The target is dethiobiotin synthetase from Halobacteria.

Target sequence: MGKRILVPVDGSEQAREAVDFALAEFPDAEMHLLHVINPADAGYSVQASMPTFSEEWYDRQKEQAENLFSEVESGATDFAGTFEEFVEVGKPTHTIVQHAEEHDVDQIVMGSHGRSGVTRILLGSVAETVVRRSPVPITVVR

Starting minibinder: MLAITATHRRDADGRPYLDVRSRFRDDDGVVFHSAPFYKLEPGALDRAIELINRRLQAGDLAAYREIIARHAAAQ

Folding the sequences together gives this model.
């Protein structure tokens, strides 16, 4: 039985390193690539805008997620497992933990920092929170 | 590449702890070190990872194991 591995992706170098680690460590896994769209990232001036503006922003985020997944999968030339792609809306920490529970994930593999992480801090706030809350083993890659 | 794996476990007395295992890839293969964390204060795990990272860069595995054991006992 292959393992089911959750790998959150956000376009950062640390997320890419986490993908590379997961592919090497679990070469025949069912790989869950998860991108979390965080509504708080829509910007302050946009928050006063109408729902129509939010819809266009959301569609752009989904397109970006599809590009991230395509990039990851195109680089996985020797991977014997499968990819499953997920785009979810919500807070990254909550969404990652909920996905691991709902999909019976065996392990989470994620980067130490996201797109806006501070490089002098060893473990970003998202990764630290997921470590504290994860229902399954979690590997953080630096 | 440094990889840190954390797993929530319970000890023989039923107390929850976080089993933190560090992993390296070097010329001789994969090296594992582990330590238990009973108090998960914000920032405590980040400090522990920093200490692990500094000791492994210095190449003193015996000192690394001792530091981790002392940290776990203080939790």
């Amino acid at each position: 039985m292959g393992k089911r591995i959750l790998v959150p992706v956000d376009g950062s170098e640390q997320a890419r390193e986490a993908v590379d680690f997961a592919l090497a460590e679990f070469p025949d896994a069912e790989m869950h690539l998860l991108h979390v769209i965080n509504p708080a990232d829509a910007g302050y001036s946009v928050q006063a805008s109408m729902p129509t503006f939010s819809e266009e922003w959301y569609d752009r985020q989904k397109e970006q997620a599809e590009n991230l997944f395509s990039e990851v999968e195109s680089g996985a030339t020797d991977f014997a497992g499968t990819f499953e792609e997920f785009v979810e809306v919500g807070k990254p920490t909550h969404t990652i933990v909920q996905h691991a529970e709902e999909h019976d994930v065996d392990q989470i593999v994620m980067g130490s920092h996201g797109r806006s992480g501070v490089t002098r801090i060893l473990l970003g706030s998202v990764a630290e929170t997921v470590v504290r809350r994860s229902p399954v083993p979690i590997t953080v890659v630096r | 590449m440094l990889a840190i794996t954390a797993t929530h476990r319970r000890d023989a007395d039923g107390r929850p702890y976080l089993d933190v295992r560090s992993r390296f890839r070097d010329d001789d293969g994969v090296v594992f070190h582990s330590a238990p964390f009973y108090k998960l204060e914000p920032g405590a795990l980040d400090r522990a990872i920093e200490l692990i990272n500094r000791r492994l860069q210095a190449g003193d595995l015996a000192a690394y194991r001792e530091i981790i054991a002392r940290h776990a006992a203080a939790q």

All structures here are computed, so every effect on binding is a prediction rather than a measurement.

## Step 1: L18Q

What does L18Q do in the binder's second strand?

It is predicted to be harmful, and the starting design remains the incumbent. Leu18 only grazes the target's Val131, yet with glutamine the complex cannot be modeled reliably. A polar side chain here may disturb the binder's own packing.

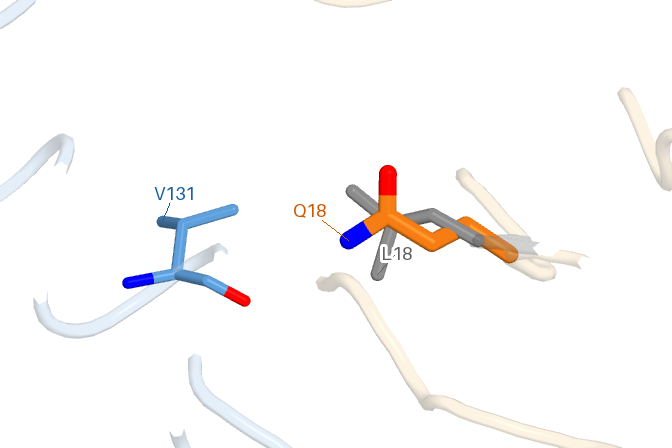
L18Q beside target Val131, with the old side chain gray, the new one orange and target residues blue. Throughout, dashed lines are the polar contacts of just the one model drawn; a bond that most other predictions lack is treated as absent in the text.

## Step 2: N53D

How does N53D, in the binder's first helix, fare?

The change is predicted to be beneficial and is kept. Asn53 has no stable partner on the target, whereas Asp53 forms a salt bridge with target Arg142. Aspartate adds a complementary charge with little change in shape, which probably explains the gain.

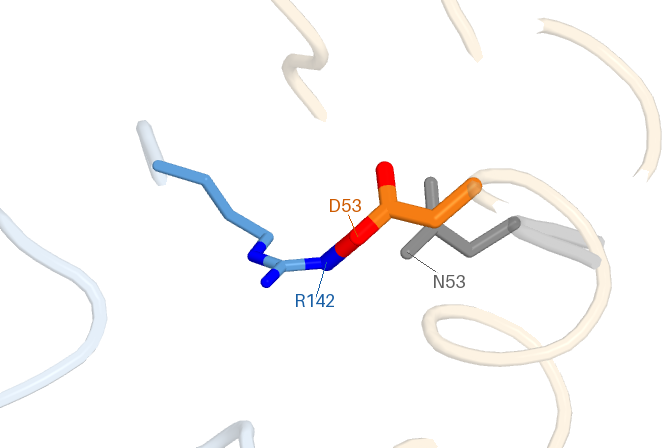
N53D with target Arg142.

## Step 3: G59R

What follows when G59R puts arginine in a binder loop?

This variant is expected to be a weaker binder and is dropped. Neither residue engages the target consistently, so contacts offer no explanation. The loop may need a backbone shape that glycine adopts more easily.

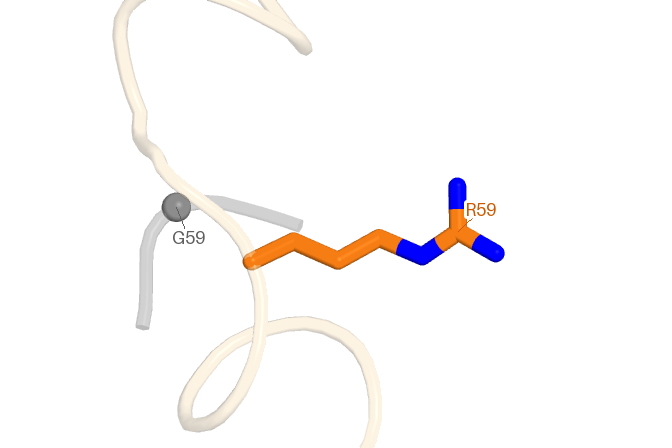
G59R, with no target residue close enough to draw.

## Step 4: I49L

Does swapping isomers with I49L matter in the first helix?

The swap is predicted to be neutral, so the incumbent keeps Ile49. Isoleucine rests against target Leu123 and Arg142, while leucine meets target Leu122 instead. The binder's Met1, Leu40 and Leu45 also lose some packing, with no evident net cost.

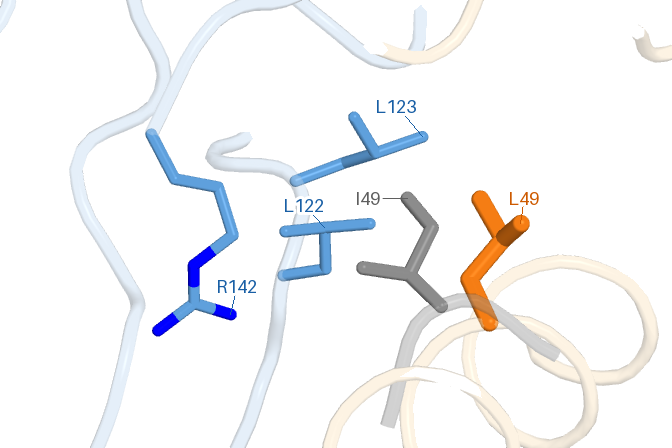
I49L among target Leu122, Leu123 and Arg142.

## Step 5: D46M

What happens when D46M removes a charge from the same helix?

It is predicted to be deleterious, and Asp46 stays. The aspartate lies against target Leu122 and Leu123 and hydrogen-bonds to their backbone. Methionine touches target Leu123 and Glu128 without those bonds, and binder Leu40 loses its packing against target Arg132. Nonpolar contact seems a poor substitute for the hydrogen bonds.

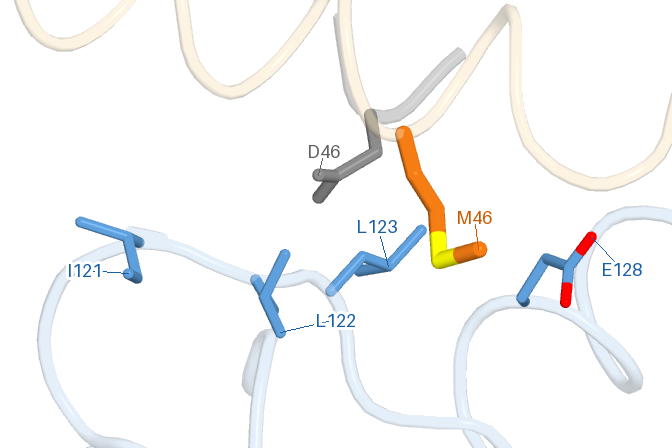
D46M with target Ile121, Leu122, Leu123 and Glu128.

## Step 6: P36H+I49L

What comes of P36H+I49L, which alters the third strand and first helix together?

The pair is predicted to be highly beneficial and gives the new incumbent. The binder settles into a different pose. Where Ile49 met target Leu123 and Arg142, Leu49 lies against target Glu128, Val131 and Arg132. The target's Arg132 gives up its contacts with binder Leu40 for packing with binder Leu45 and a salt bridge with binder Asp46. Binder Asp53 gains a hydrogen bond to the backbone of target Leu123, while binder Met1 leaves target Val141.

Neither Pro36 nor His36 makes lasting contact, though removing proline might let the strand rearrange. Since I49L alone is predicted to be neutral and P36H is not tried alone, the credit belongs to the pair.

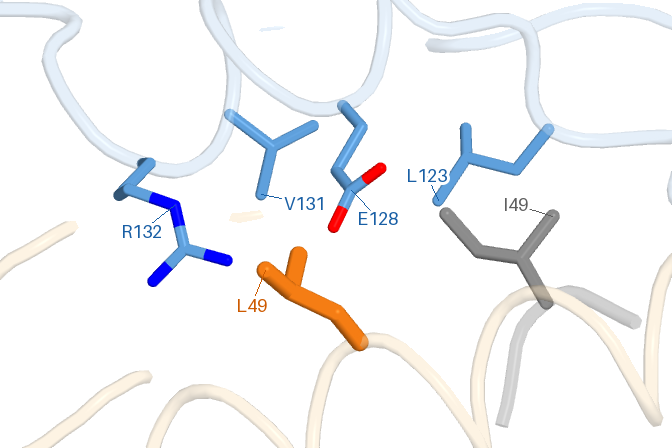
I49L with target Leu123, Glu128, Val131 and Arg132, the old binder overlaid on the new pose.

## Step 7: D46K

How does the binder respond to the charge reversal D46K?

A much weaker binder is expected, so the incumbent stands. Asp46's salt bridge with target Arg132 disappears, and lysine merely brushes target Ile121, Leu123 and Glu128. The pose moves, costing binder Thr7, Leu45 and Leu49 some packing. Together with D46M, this suggests that aspartate suits the position in both poses.

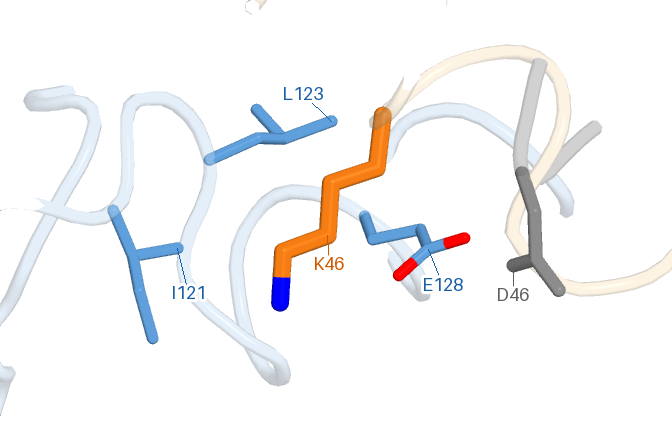
D46K near target Ile121, Leu123 and Glu128, the old binder overlaid on the new pose.

## Step 8: H33R

What is the effect of H33R in the third strand?

It is predicted to be very harmful and is discarded. Neither side chain holds on to the target, but binder Leu56 and Ala58 lose their backbone hydrogen bonds to target Arg142, and Leu56 parts from target Ser112. The effect may travel through the binder's fold to the end of the helix.

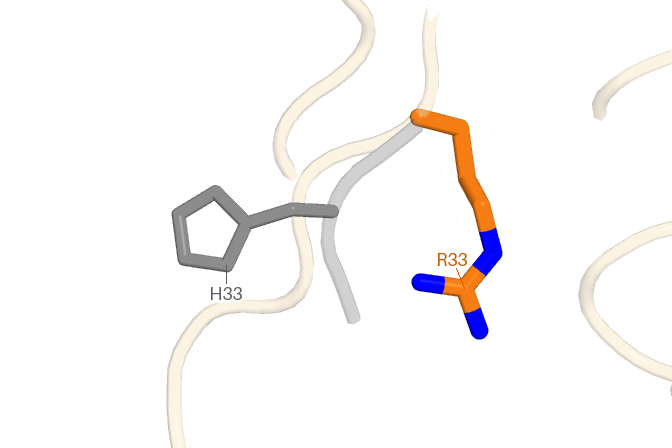
H33R, with no target residue within drawing range.

## Step 9: G59R

How does G59R fare now that the binder carries P36H+I49L?

Here it is predicted to be strongly deleterious, and glycine is retained. Gly59 lightly touches target Arg142, while arginine finds no steady partner. The binder shifts, separating its Leu45 and Asp46 from target Arg132 and its Leu49 from target Glu128. New packing elsewhere apparently fails to compensate.

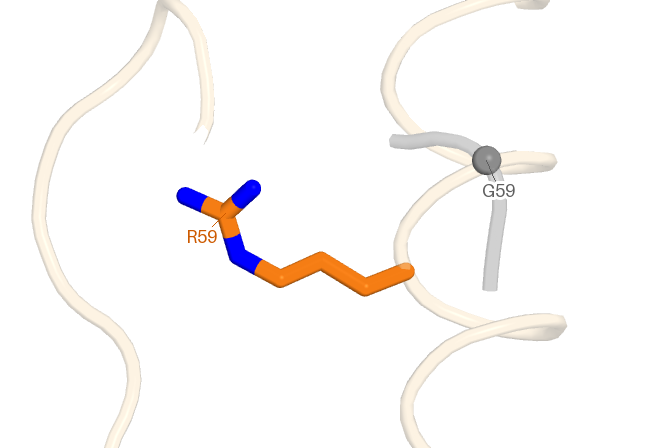
G59R, the old binder overlaid on the new pose, with no target residue near enough to show.

## Step 10: A3M

What does a longer side chain, A3M, do in the first strand?

The variant is expected to be a far weaker binder and is set aside. Ala3 sits against target Phe21, and methionine reaches target Thr139 as well. However, the pose changes and the helix loses contacts, including the salt bridge from Asp46 to target Arg132. The added bulk may push the binder out of position.

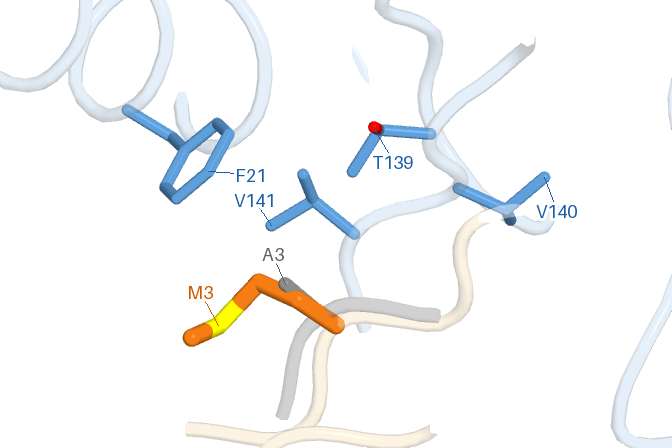
A3M with target Phe21, Thr139, Val140 and Val141.

## Step 11: L56F

What if L56F places an aromatic ring near the end of the first helix?

This is predicted to be very harmful, so leucine stays. Leu56 nestles among target Ser112, Leu122, Leu123 and Val140, and its backbone hydrogen-bonds to target Arg142. With phenylalanine, no trustworthy pose emerges. The rigid ring is probably too large for this mostly hydrophobic site.

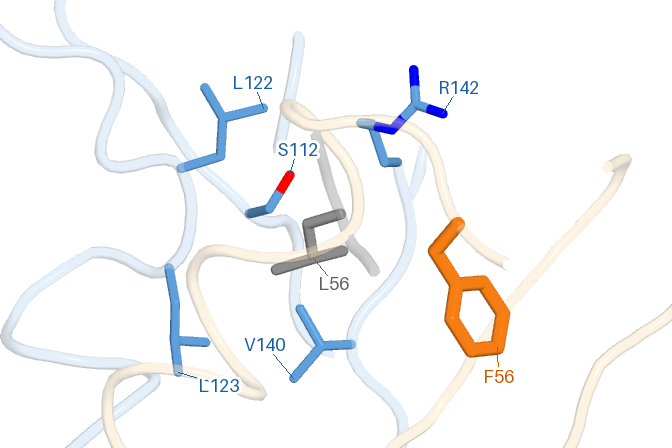
L56F overlaid on the earlier pose, with target Ser112, Leu122, Leu123, Val140 and Arg142.

## Step 12: A3F

How does a ring in the first strand, A3F, compare with alanine?

It is predicted to be strongly deleterious and is not kept. Phe3 retains alanine's contact with target Phe21 and adds target Val141, but the binder moves. Its Arg23 leaves target Phe21, and its Leu45 and Asp46 lose target Arg132. Both larger residues tried here add local contact while unsettling the helix, suggesting a need for a small side chain.

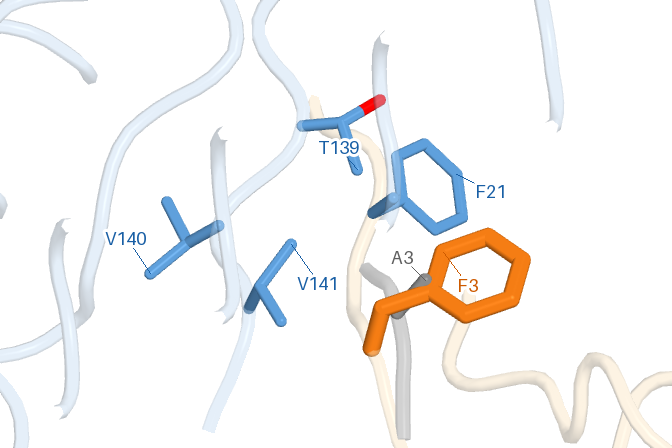
A3F with target Phe21, Thr139, Val140 and Val141.

## Step 13: L40E

What results when L40E makes a binder loop more acidic?

The change is predicted to be helpful and joins the incumbent. Leu40 has had no stable target contact since step 6, and Glu40 makes none either, so direct contacts do not explain the gain. Glutamate may simply suit an exposed loop better.

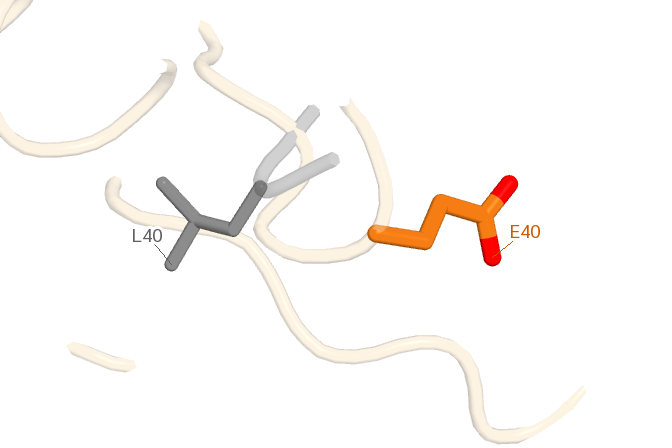
L40E, the old binder overlaid on the new pose, with no target residue close enough to draw.

## Step 14: G59R

With Glu40 in the binder, what does G59R do?

A much weaker binder is expected, and the incumbent is unchanged. Neither residue at position 59 contacts the target steadily. Binder Leu49, however, loses target Glu128, Val131 and Arg132, and binder Asp46 approaches the like charge of target Glu128. Predicted harm in three backgrounds supports a structural role for glycine.

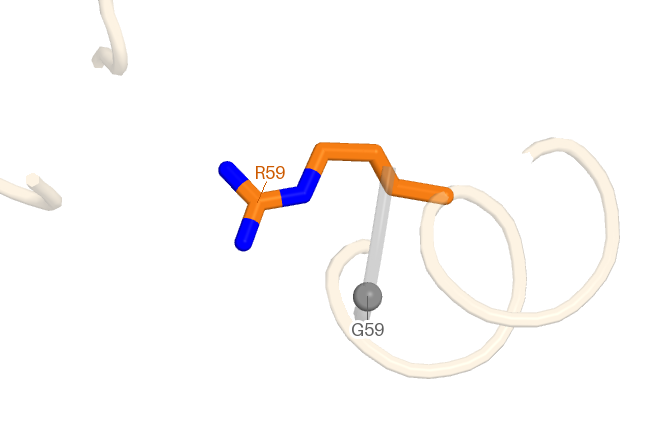
G59R, the old binder overlaid on the new pose, with no target residue in range.

## Step 15: A35H

How does A35H play out in the third strand?

It is predicted to be harmful, and Ala35 remains. The interface gives no clear reason, since neither residue has a lasting target contact. Histidine might crowd its neighbors within the binder.

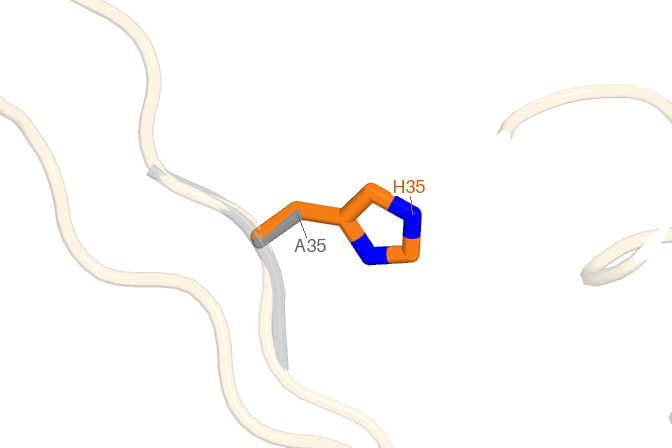
A35H, with no target residue near enough to show.

## Step 16: R55I

What does R55I, trading charge for a hydrophobic group, do in the first helix?

This variant is expected to be a stronger binder and becomes the incumbent. Neither Arg55 nor Ile55 engages the target consistently, leaving the cause uncertain. Isoleucine could improve the binder's internal packing next to Leu56.

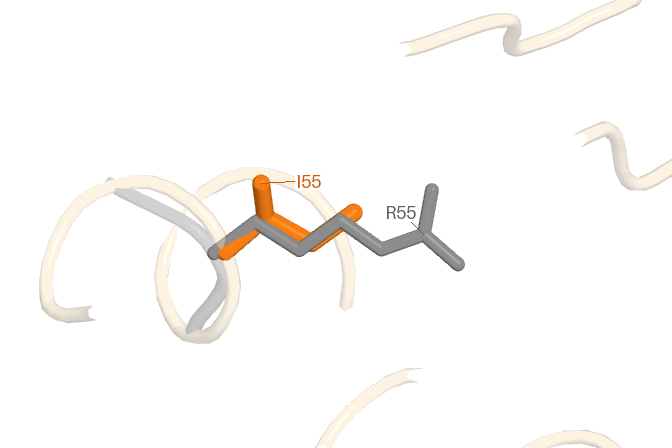
R55I, with no target residue within drawing range.

## Step 17: R23K

Does it matter if R23K exchanges one basic residue for another in the second strand?

The exchange is predicted to be harmless but brings no gain, so Arg23 stays. Arginine forms a salt bridge with target Glu25, whereas lysine makes no stable contact. That bridge therefore seems to contribute little.

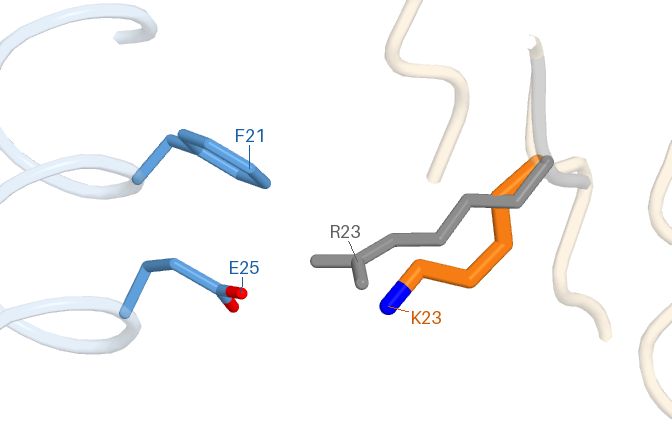
R23K with target Phe21 and Glu25.

## The final design

The best design overall comes from step 16. It carries P36H+L40E+I49L+N53D+R55I, has a confidently modeled interface, and is expected to be a far stronger binder than the start.

Final sequence: MLAITATHRRDADGRPYLDVRSRFRDDDGVVFHSAHFYKEEPGALDRALELIDRILQAGDLAAYREIIARHAAAQ

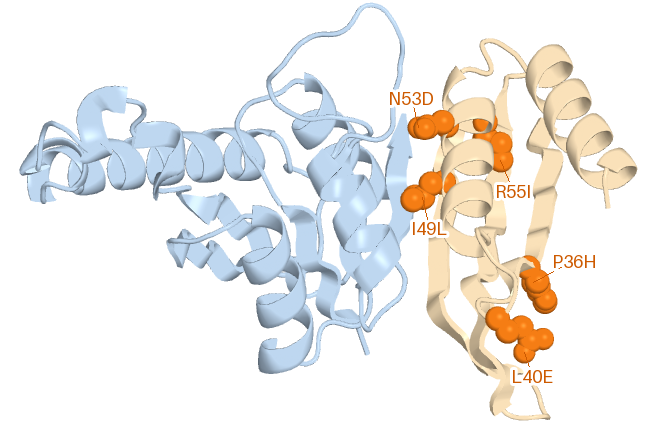
The final complex, with the target pale blue, the binder pale orange and side chains that differ from the start as orange spheres.

## What this target wants

The predictions favor a binder strand paired with the target's last strand. Binder Leu2, Ile4 and Ala6 make backbone hydrogen bonds with target Arg142, Val140 and Ile138, respectively, supported by hydrogen bonds from binder Thr5 and His8. Position 3, against target Phe21, is best kept small.

Alongside, they favor a helix that mixes acidic and aliphatic side chains. Binder Asp46 pairs with target Arg132, and binder Asp53 hydrogen-bonds to the backbone of target Leu123. Binder Leu49, favored in combination with His36, covers target Glu128, Val131 and Arg132, while binder Leu56 fits against target Ser112, Ile121 and Leu123.

Away from direct contact, the models prefer Glu40, Ile55 and Gly59 in the binder. They disfavor bulk at position 3, phenylalanine at 56, methionine or lysine at 46, glutamine at 18, histidine at 35, and arginine at 33 or 59.